Q: A tryptophan sits just ahead of the Cys-Gly-Pro-Cys motif in this thioredoxin from Chlamydiota. How does the nanobody meet it?
Target sequence: MSEFIKEILEDDFDKETRQGTMLIDFFADWCGPCRQLTPILEEVAKEVKEVNFIKINIDAAQTVAARLEITSIPTLVLLKDGKEVDRVVGLIEADDLKTFLAKA
Starting nanobody: QVQLQESGGGLVQAGGSLRLSCAASGSTSSIVATDWDRQAPGKQRELVATILSDGRTKYADSVKGRFTISRDNAKNTVYLQMNSLKPEDTAVYYCNAGARENPYFASFYWGQGTQVTVSS

Backbone model:
């Protein structure tokens, strides 16, 4: 269990992402690069406290994934107050992730 | 790229059986997971069954003992055998596949769906 990344369910997506700066990790358990991304997210979350790190398993959230047009994983979506700022597809290093987060 | 085509849906009476097929084409050797999920009117889509490339399977509790997922590698087709059908199984059933692309990401592909209607 990660103390820095909150896993949410599809029913809670809109409520959890309505306000604030959110980084959303779309993942699946069968996805190798998704598992490799988790420790990188945890490292950055310890340093970037103003961003809320959450993750959602697409196997249990296909309506949200379809609505956001997620076709590759991992996909990181950056939201500010419910509005998408930008997204990144694929495994990313911590320094590049910090640069990405600064866009919000 | 992977394309998926579902078939085998239809109208069946409670207690009956149907077999759904999910035929895959394109880069099928890259598929690592194939799922069946379903969406009933007014409800959220739910995972029904999964088969991994190594043959492992998982099922939703609501279908365990009644549904069986299987794969025919020669035909690149995944099946969902649905027995002892109930009106609650009425839904659009979707085939989905996860495919390994490279060390950095995997792709996820959705089928168009096939309607299953179970009459009481």
């Amino acid at each position: 269990m990660s103390e820095f990344i909150k896993e949410i369910l599809e029913d809670d997506f809109d409520k959890e992402t309505r306000q604030g700066t959110m980084l959303i990790d779309f993942f699946a358990d069968w996805c190798g690069p998704c598992r490799q991304l988790t420790p990188i997210l945890e490292e950055v979350a310890k340093e970037v406290k103003e961003v809320n790190f959450i993750k959602i398993n697409i196997d249990a959230a296909q309506t949200v994934a379809a609505r956001l047009e997620i076709t590759s994983i991992p996909t990181l979506v950056l939201l500010k107050d419910g509005k998408e700022v930008d997204r990144v597809v694929g495994l990313i290093e911590a320094d590049d992730l910090k640069t990405f987060l600064a866009k919000a | 790229q992977v394309q998926l085509q579902e078939s085998g849906g239809g109208l069946v009476q409670a207690g009956g059986s149907l077999r759904l097929s999910c035929a895959a084409s394109g880069s099928t050797s890259s598929i690592v997971a194939t799922d069946w999920d379903r969406q009933a009117p007014g409800k959220q889509r739910e995972l029904v069954a999964t088969i991994l490339s190594d043959g492992r399977t998982k099922y939703a509790d609501s279908v365990k003992g009644r549904f069986t997922i299987s794969r025919d590698n020669a035909k690149n087709t995944v099946y969902l055998q649905m027995n002892s059908l109930k009106p609650e199984d009425t839904a659009v059933y979707y085939c989905n596949a996860g495919a390994r692309e490279n060390p950095y990401f995997a792709s996820f592909y959705w089928g168009q769906g096939t309607q299953v209607t179970v009459s009481s």

A: All structures and verdicts here come from computation, not from measured affinities. Numbering each chain sequentially, that residue is target Trp30, and the binder's Val32, Ala33, Ala106 and Phe108 lie against it. CDR3 also makes backbone hydrogen bonds to target Thr71, Ile73 and Leu91. Each mutant is compared with the template, the best design so far.

Q: Is F105R/A106P worse at binding than the starting template?

A: Yes, it is predicted to be far worse, with no reliable pose. In CDR3, Phe105 rests on target Ser72 and Val89, while Ala106 bonds to the target's Ile73 backbone. Proline lacks a backbone NH and could disrupt that pairing, but arginine may also contribute.

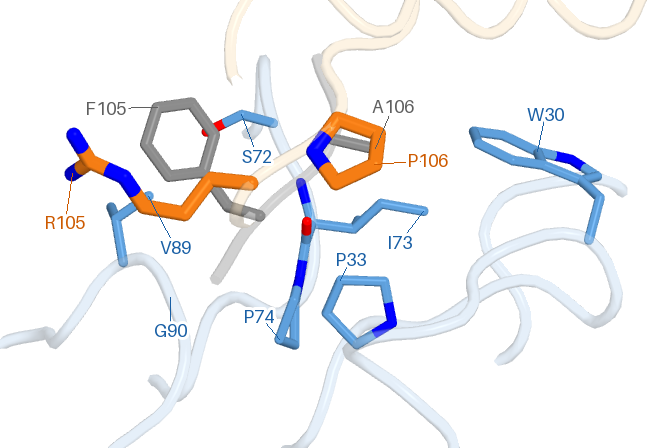
F105R/A106P near target Trp30, Ser72, Ile73 and Val89, with old side chains gray, new ones orange and target residues blue. The close-ups each come from a single predicted structure, whose polar contacts are dashed; some don't hold up in repeat predictions, and the text doesn't count them.

Q: Does L52N/N102L hurt or help?

A: It hurts predicted binding badly, leaving no trustworthy pose. Leu52 in CDR2 only grazes target Trp30, and Asn102 in CDR3 grazes target Pro33. Such faint contacts don't explain the loss.

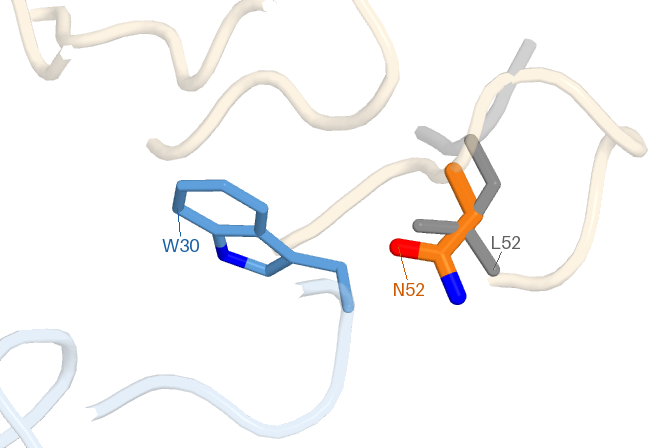
L52N beside target Trp30.

Q: Would you keep G98S/S107T or drop it?

A: Drop it; predicted binding suffers greatly, and the pose becomes uncertain. Both CDR3 residues brush target Trp30, and Ser107 also skims target Thr71 and Ser72. Added bulk at either position might distort the loop.

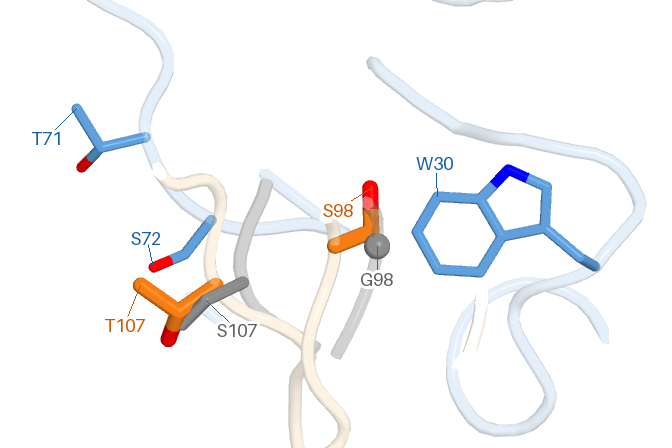
G98S/S107T with target Trp30, Thr71 and Ser72.

Q: Does L52D/N102T bind worse?

A: No, it is predicted to be about equivalent, so the template stays. Asp52 gives up the light touch on target Trp30, and Thr102 still grazes target Pro33. Neither original side chain appears essential.

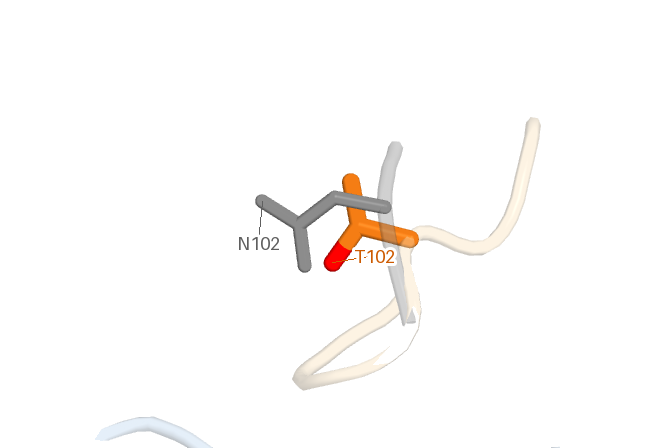
N102T, with no target residue near enough to draw.

Q: Say whether F108V hurts or helps.

A: It helps predicted binding and becomes the template. Valine keeps this CDR3 position's contacts with target Trp30, Ile58 and Thr71, backbone bond included, and adds target Ile73. Framework Trp110 gains a hydrogen bond to the target's Ile70 backbone. The smaller side chain may let the loop settle more snugly.

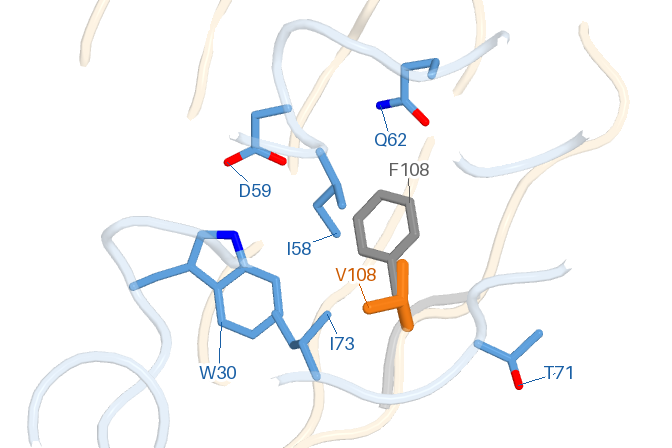
F108V among target Trp30, Ile58, Thr71 and Ile73.

Q: Keep or drop P103S?

A: Either way; predicted binding hardly shifts, and the template stays. Both residues at this CDR3 position only skim target Pro33, Gln36 and Leu91. Framework Gln44 loses its hydrogen bond to target Asp11, apparently at little cost.

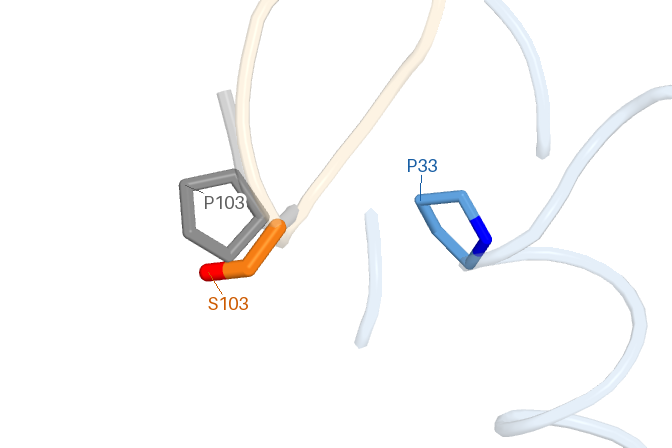
P103S beside target Pro33.

Q: Is Y104F/A106P worse than the template?

A: Yes, far worse in the prediction, without a dependable pose. In the template, Tyr104 and Ala106 pair with the target backbone at Leu91 and Ile73. Phenylalanine could still do that, so suspicion falls on proline, which has now appeared in two such mutants.

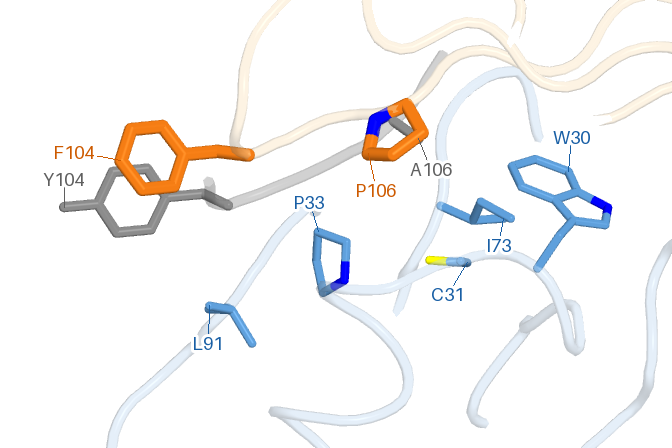
Y104F/A106P near target Trp30, Ile73 and Leu91.

Q: Does R100E/F105Y hurt or help?

A: It helps modelled binding, and both changes enter the template. Arg100 in CDR3 has no lasting contact, whereas Glu100 hydrogen-bonds to the backbone of target Gly32. That residue begins a helix, where exposed NH groups generally suit a carboxylate. Tyr105 keeps the contacts with target Ser72 and Val89. The new bond is a plausible cause, though neither change is tested alone.

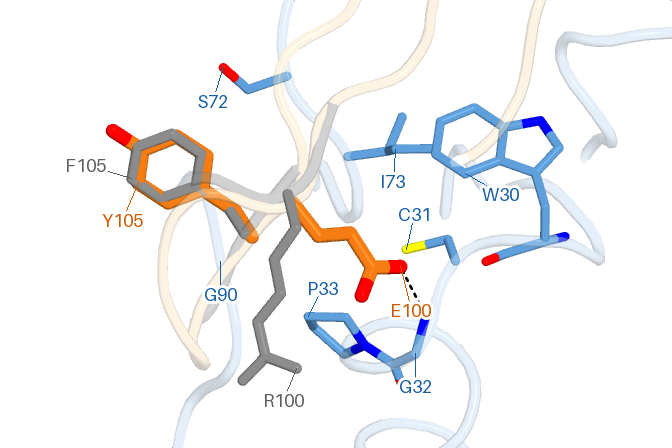
R100E/F105Y with target Gly32, Pro33 and Ser72.

Q: Would you keep D35Q/V108R?

A: Keep it as the new template; predicted binding improves greatly. Asp35 in CDR1 puts a negative charge near target Asp59, and Gln35 replaces that repulsion with a hydrogen bond. Arg108 gives up valine's packing on target Thr71 and Ile73 but retains the Ile58 contact and Thr71 backbone bond. It adds a salt bridge to target Asp59 and a hydrogen bond to target Gln62.

Elsewhere, Glu100 settles against target Pro33 and Ser107 bonds to target Ser72. Both changes suit the acidic Asp59, so the credit can't be divided.

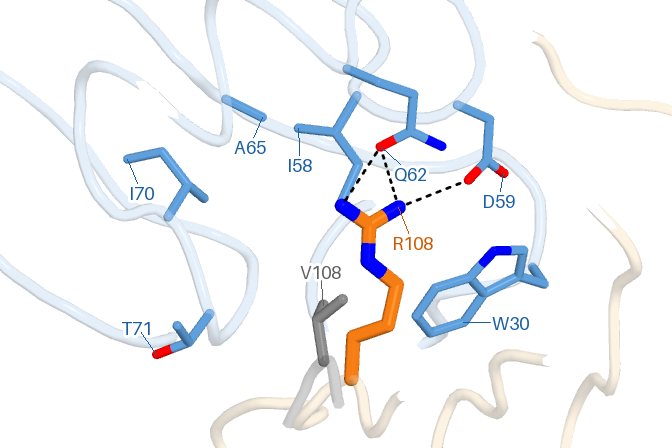
V108R among target Ile58, Asp59, Gln62 and Thr71.

Q: Is Y105R/A106F worse?

A: Yes, it is expected to bind far worse. Arg105 leaves target Ser72 and Val89 to bond with Thr71. Phe106 touches more of the target than alanine does, but its backbone bond moves from target Ile73 to Thr71. Glu100 loses target Gly32 and Pro33, and Arg108 loses target Ile58. The loop seems to slip out of register.

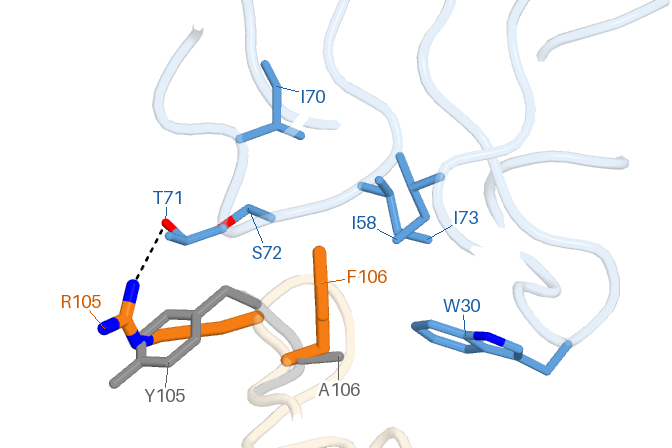
Y105R/A106F near target Trp30, Thr71 and Ile73, with the old binder laid onto the new pose.

Q: Say whether L52G/E100N hurts or helps.

A: It hurts predicted binding severely. Gly52 no longer reaches target Trp30, and Asn100 merely skims the target from Trp30 to Pro33, without the Gly32 bond. Arg108 gains contact with target Trp30 but loses its bond to Gln62. Since Asp52 is tolerated without the tryptophan contact, the missing carboxylate at 100 is a reasonable suspect, though glycine could also loosen CDR2.

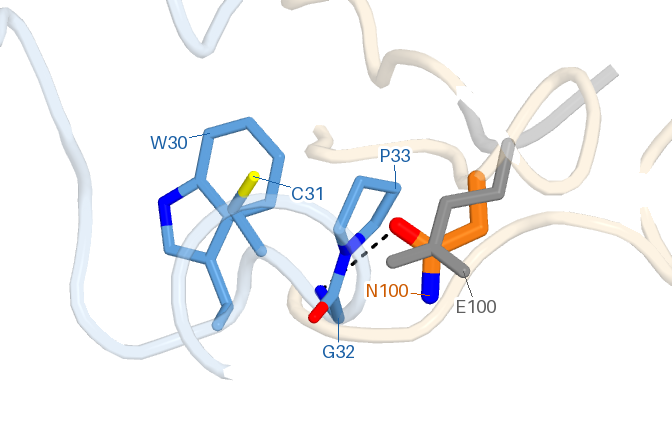
E100N beside target Trp30, Cys31, Gly32 and Pro33.

Q: Keep or drop V32T/Y104H?

A: Drop it; predicted binding suffers. In CDR1, Thr32 trades valine's packing on target Trp30 for a hydrogen bond to its backbone. His104 preserves the backbone bond to target Leu91. Arg108 picks up target Trp30, but Glu100 loses its bond to target Gly32. Either that loss or the lost valine packing could matter.

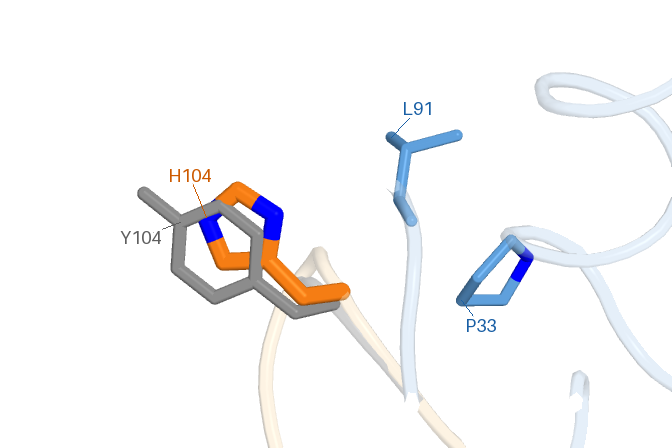
Y104H near target Pro33 and Leu91.

Q: Is R108K worse at binding?

A: Yes, far worse by prediction, despite the unchanged charge. Lysine keeps only the backbone bond to target Thr71, losing the contacts with Ile58, Asp59 and Gln62. Trp110 also comes away from target Gln62. Arginine's longer reach and flat guanidinium group probably let it engage several partners at once.

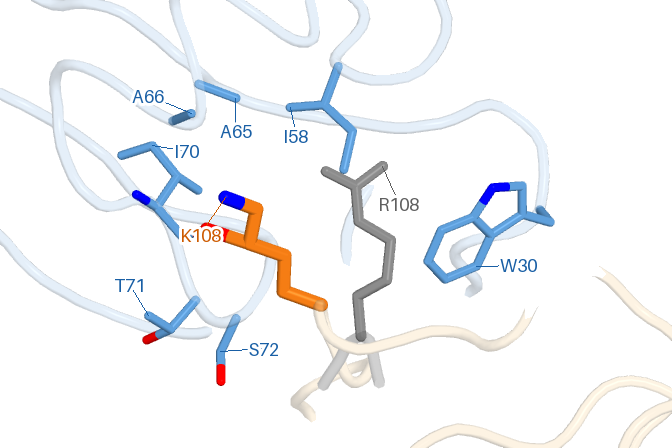
R108K with target Trp30, Ile58 and Thr71.

Q: Does Y104R hurt or help?

A: Neither, in the prediction, so the template stands. Arginine keeps the backbone pairing with target Leu91 and adds another hydrogen bond to that backbone. An exposed bond competes with water, which may explain why it brings no clear gain.

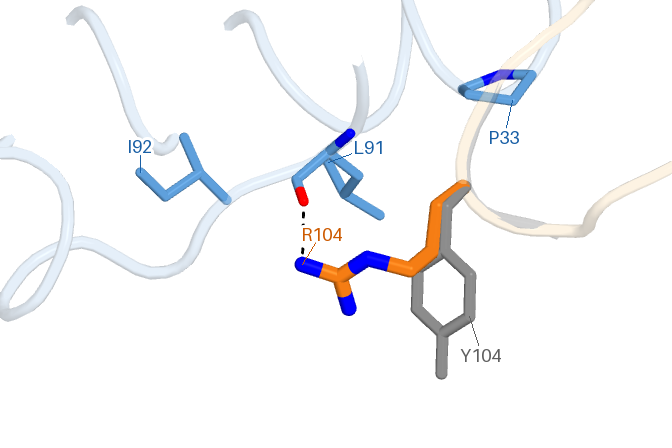
Y104R near target Pro33, Leu91 and Ile92.

Q: Would you keep Y104F/S107A?

A: Either way; predicted binding is about level, and the template is unchanged. Phe104 still pairs with target Leu91, while Ala107 loses an apparently dispensable hydrogen bond to target Ser72. Tolerance of Phe104 here further implicates proline in the earlier Y104F/A106P result.

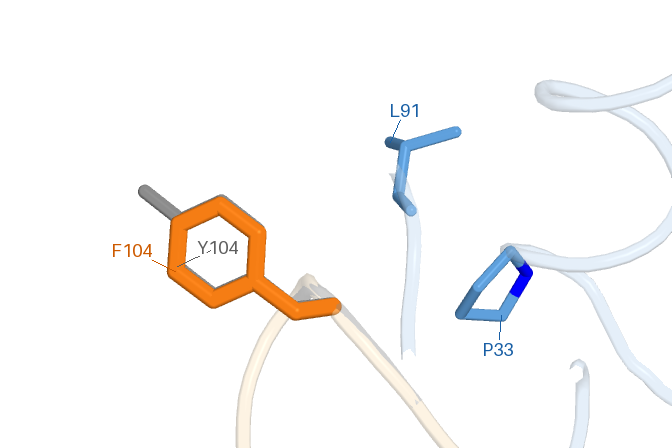
Y104F near target Pro33 and Leu91.

Q: Is Y104M/A106V worse?

A: Yes, it is predicted to be worse. Both backbone bonds survive, and packing grows: Met104 on target Leu91, Val106 on target Cys31 and Pro33, and Leu52 on target Trp30. However, Glu100 loses its bond to target Gly32, and Arg108 its salt bridge to target Asp59. Valine's bulk may nudge the loop aside, though methionine isn't ruled out.

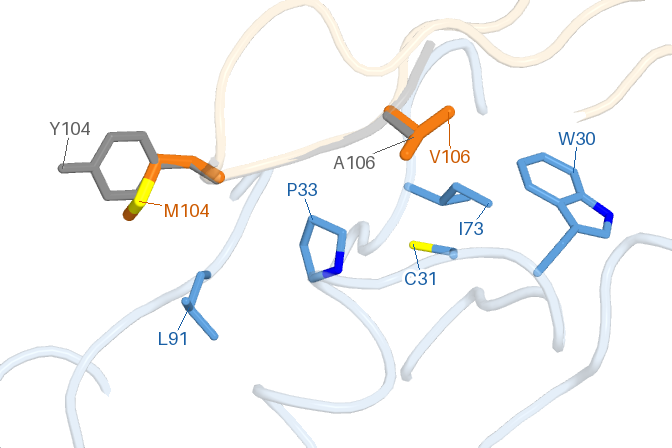
Y104M/A106V among target Trp30, Cys31, Pro33 and Leu91.

Q: Which design is best overall?

A: The one carrying D35Q/R100E/F105Y/F108R. It has a confidently modelled interface and is predicted to bind far better than the start.
Final nanobody: QVQLQESGGGLVQAGGSLRLSCAASGSTSSIVATQWDRQAPGKQRELVATILSDGRTKYADSVKGRFTISRDNAKNTVYLQMNSLKPEDTAVYYCNAGAEENPYYASRYWGQGTQVTVSS

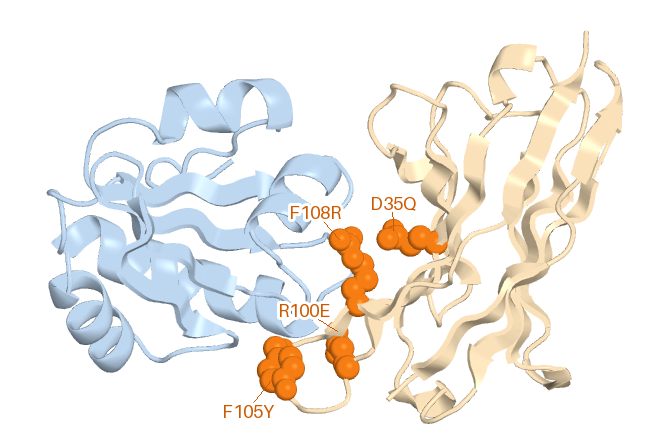
The final complex, with the target pale blue, the binder pale orange and side chains that differ from the start as orange spheres.

Q: What does this target want from a binder?

A: The predictions favor a CDR3 whose backbone at 104, 106 and 108 pairs with target Leu91, Ile73 and Thr71. They favor arginine at 108 to engage target Ile58, Asp59 and Gln62, neutral glutamine at 35 beside that aspartate, and glutamate at 100 against target Gly32. The best design also keeps small nonpolar residues at 32, 33 and 106 against target Trp30, and an aromatic ring at 105 over target Ser72 and Val89. Binder positions 103 and 104 allow some variety.

Avoid lysine at 108. On the less direct evidence of paired changes, also avoid proline or added bulk at 106, arginine at 105 and an acid at 35. Extra contacts are not favored when they come at the cost of those made by Glu100 and Arg108.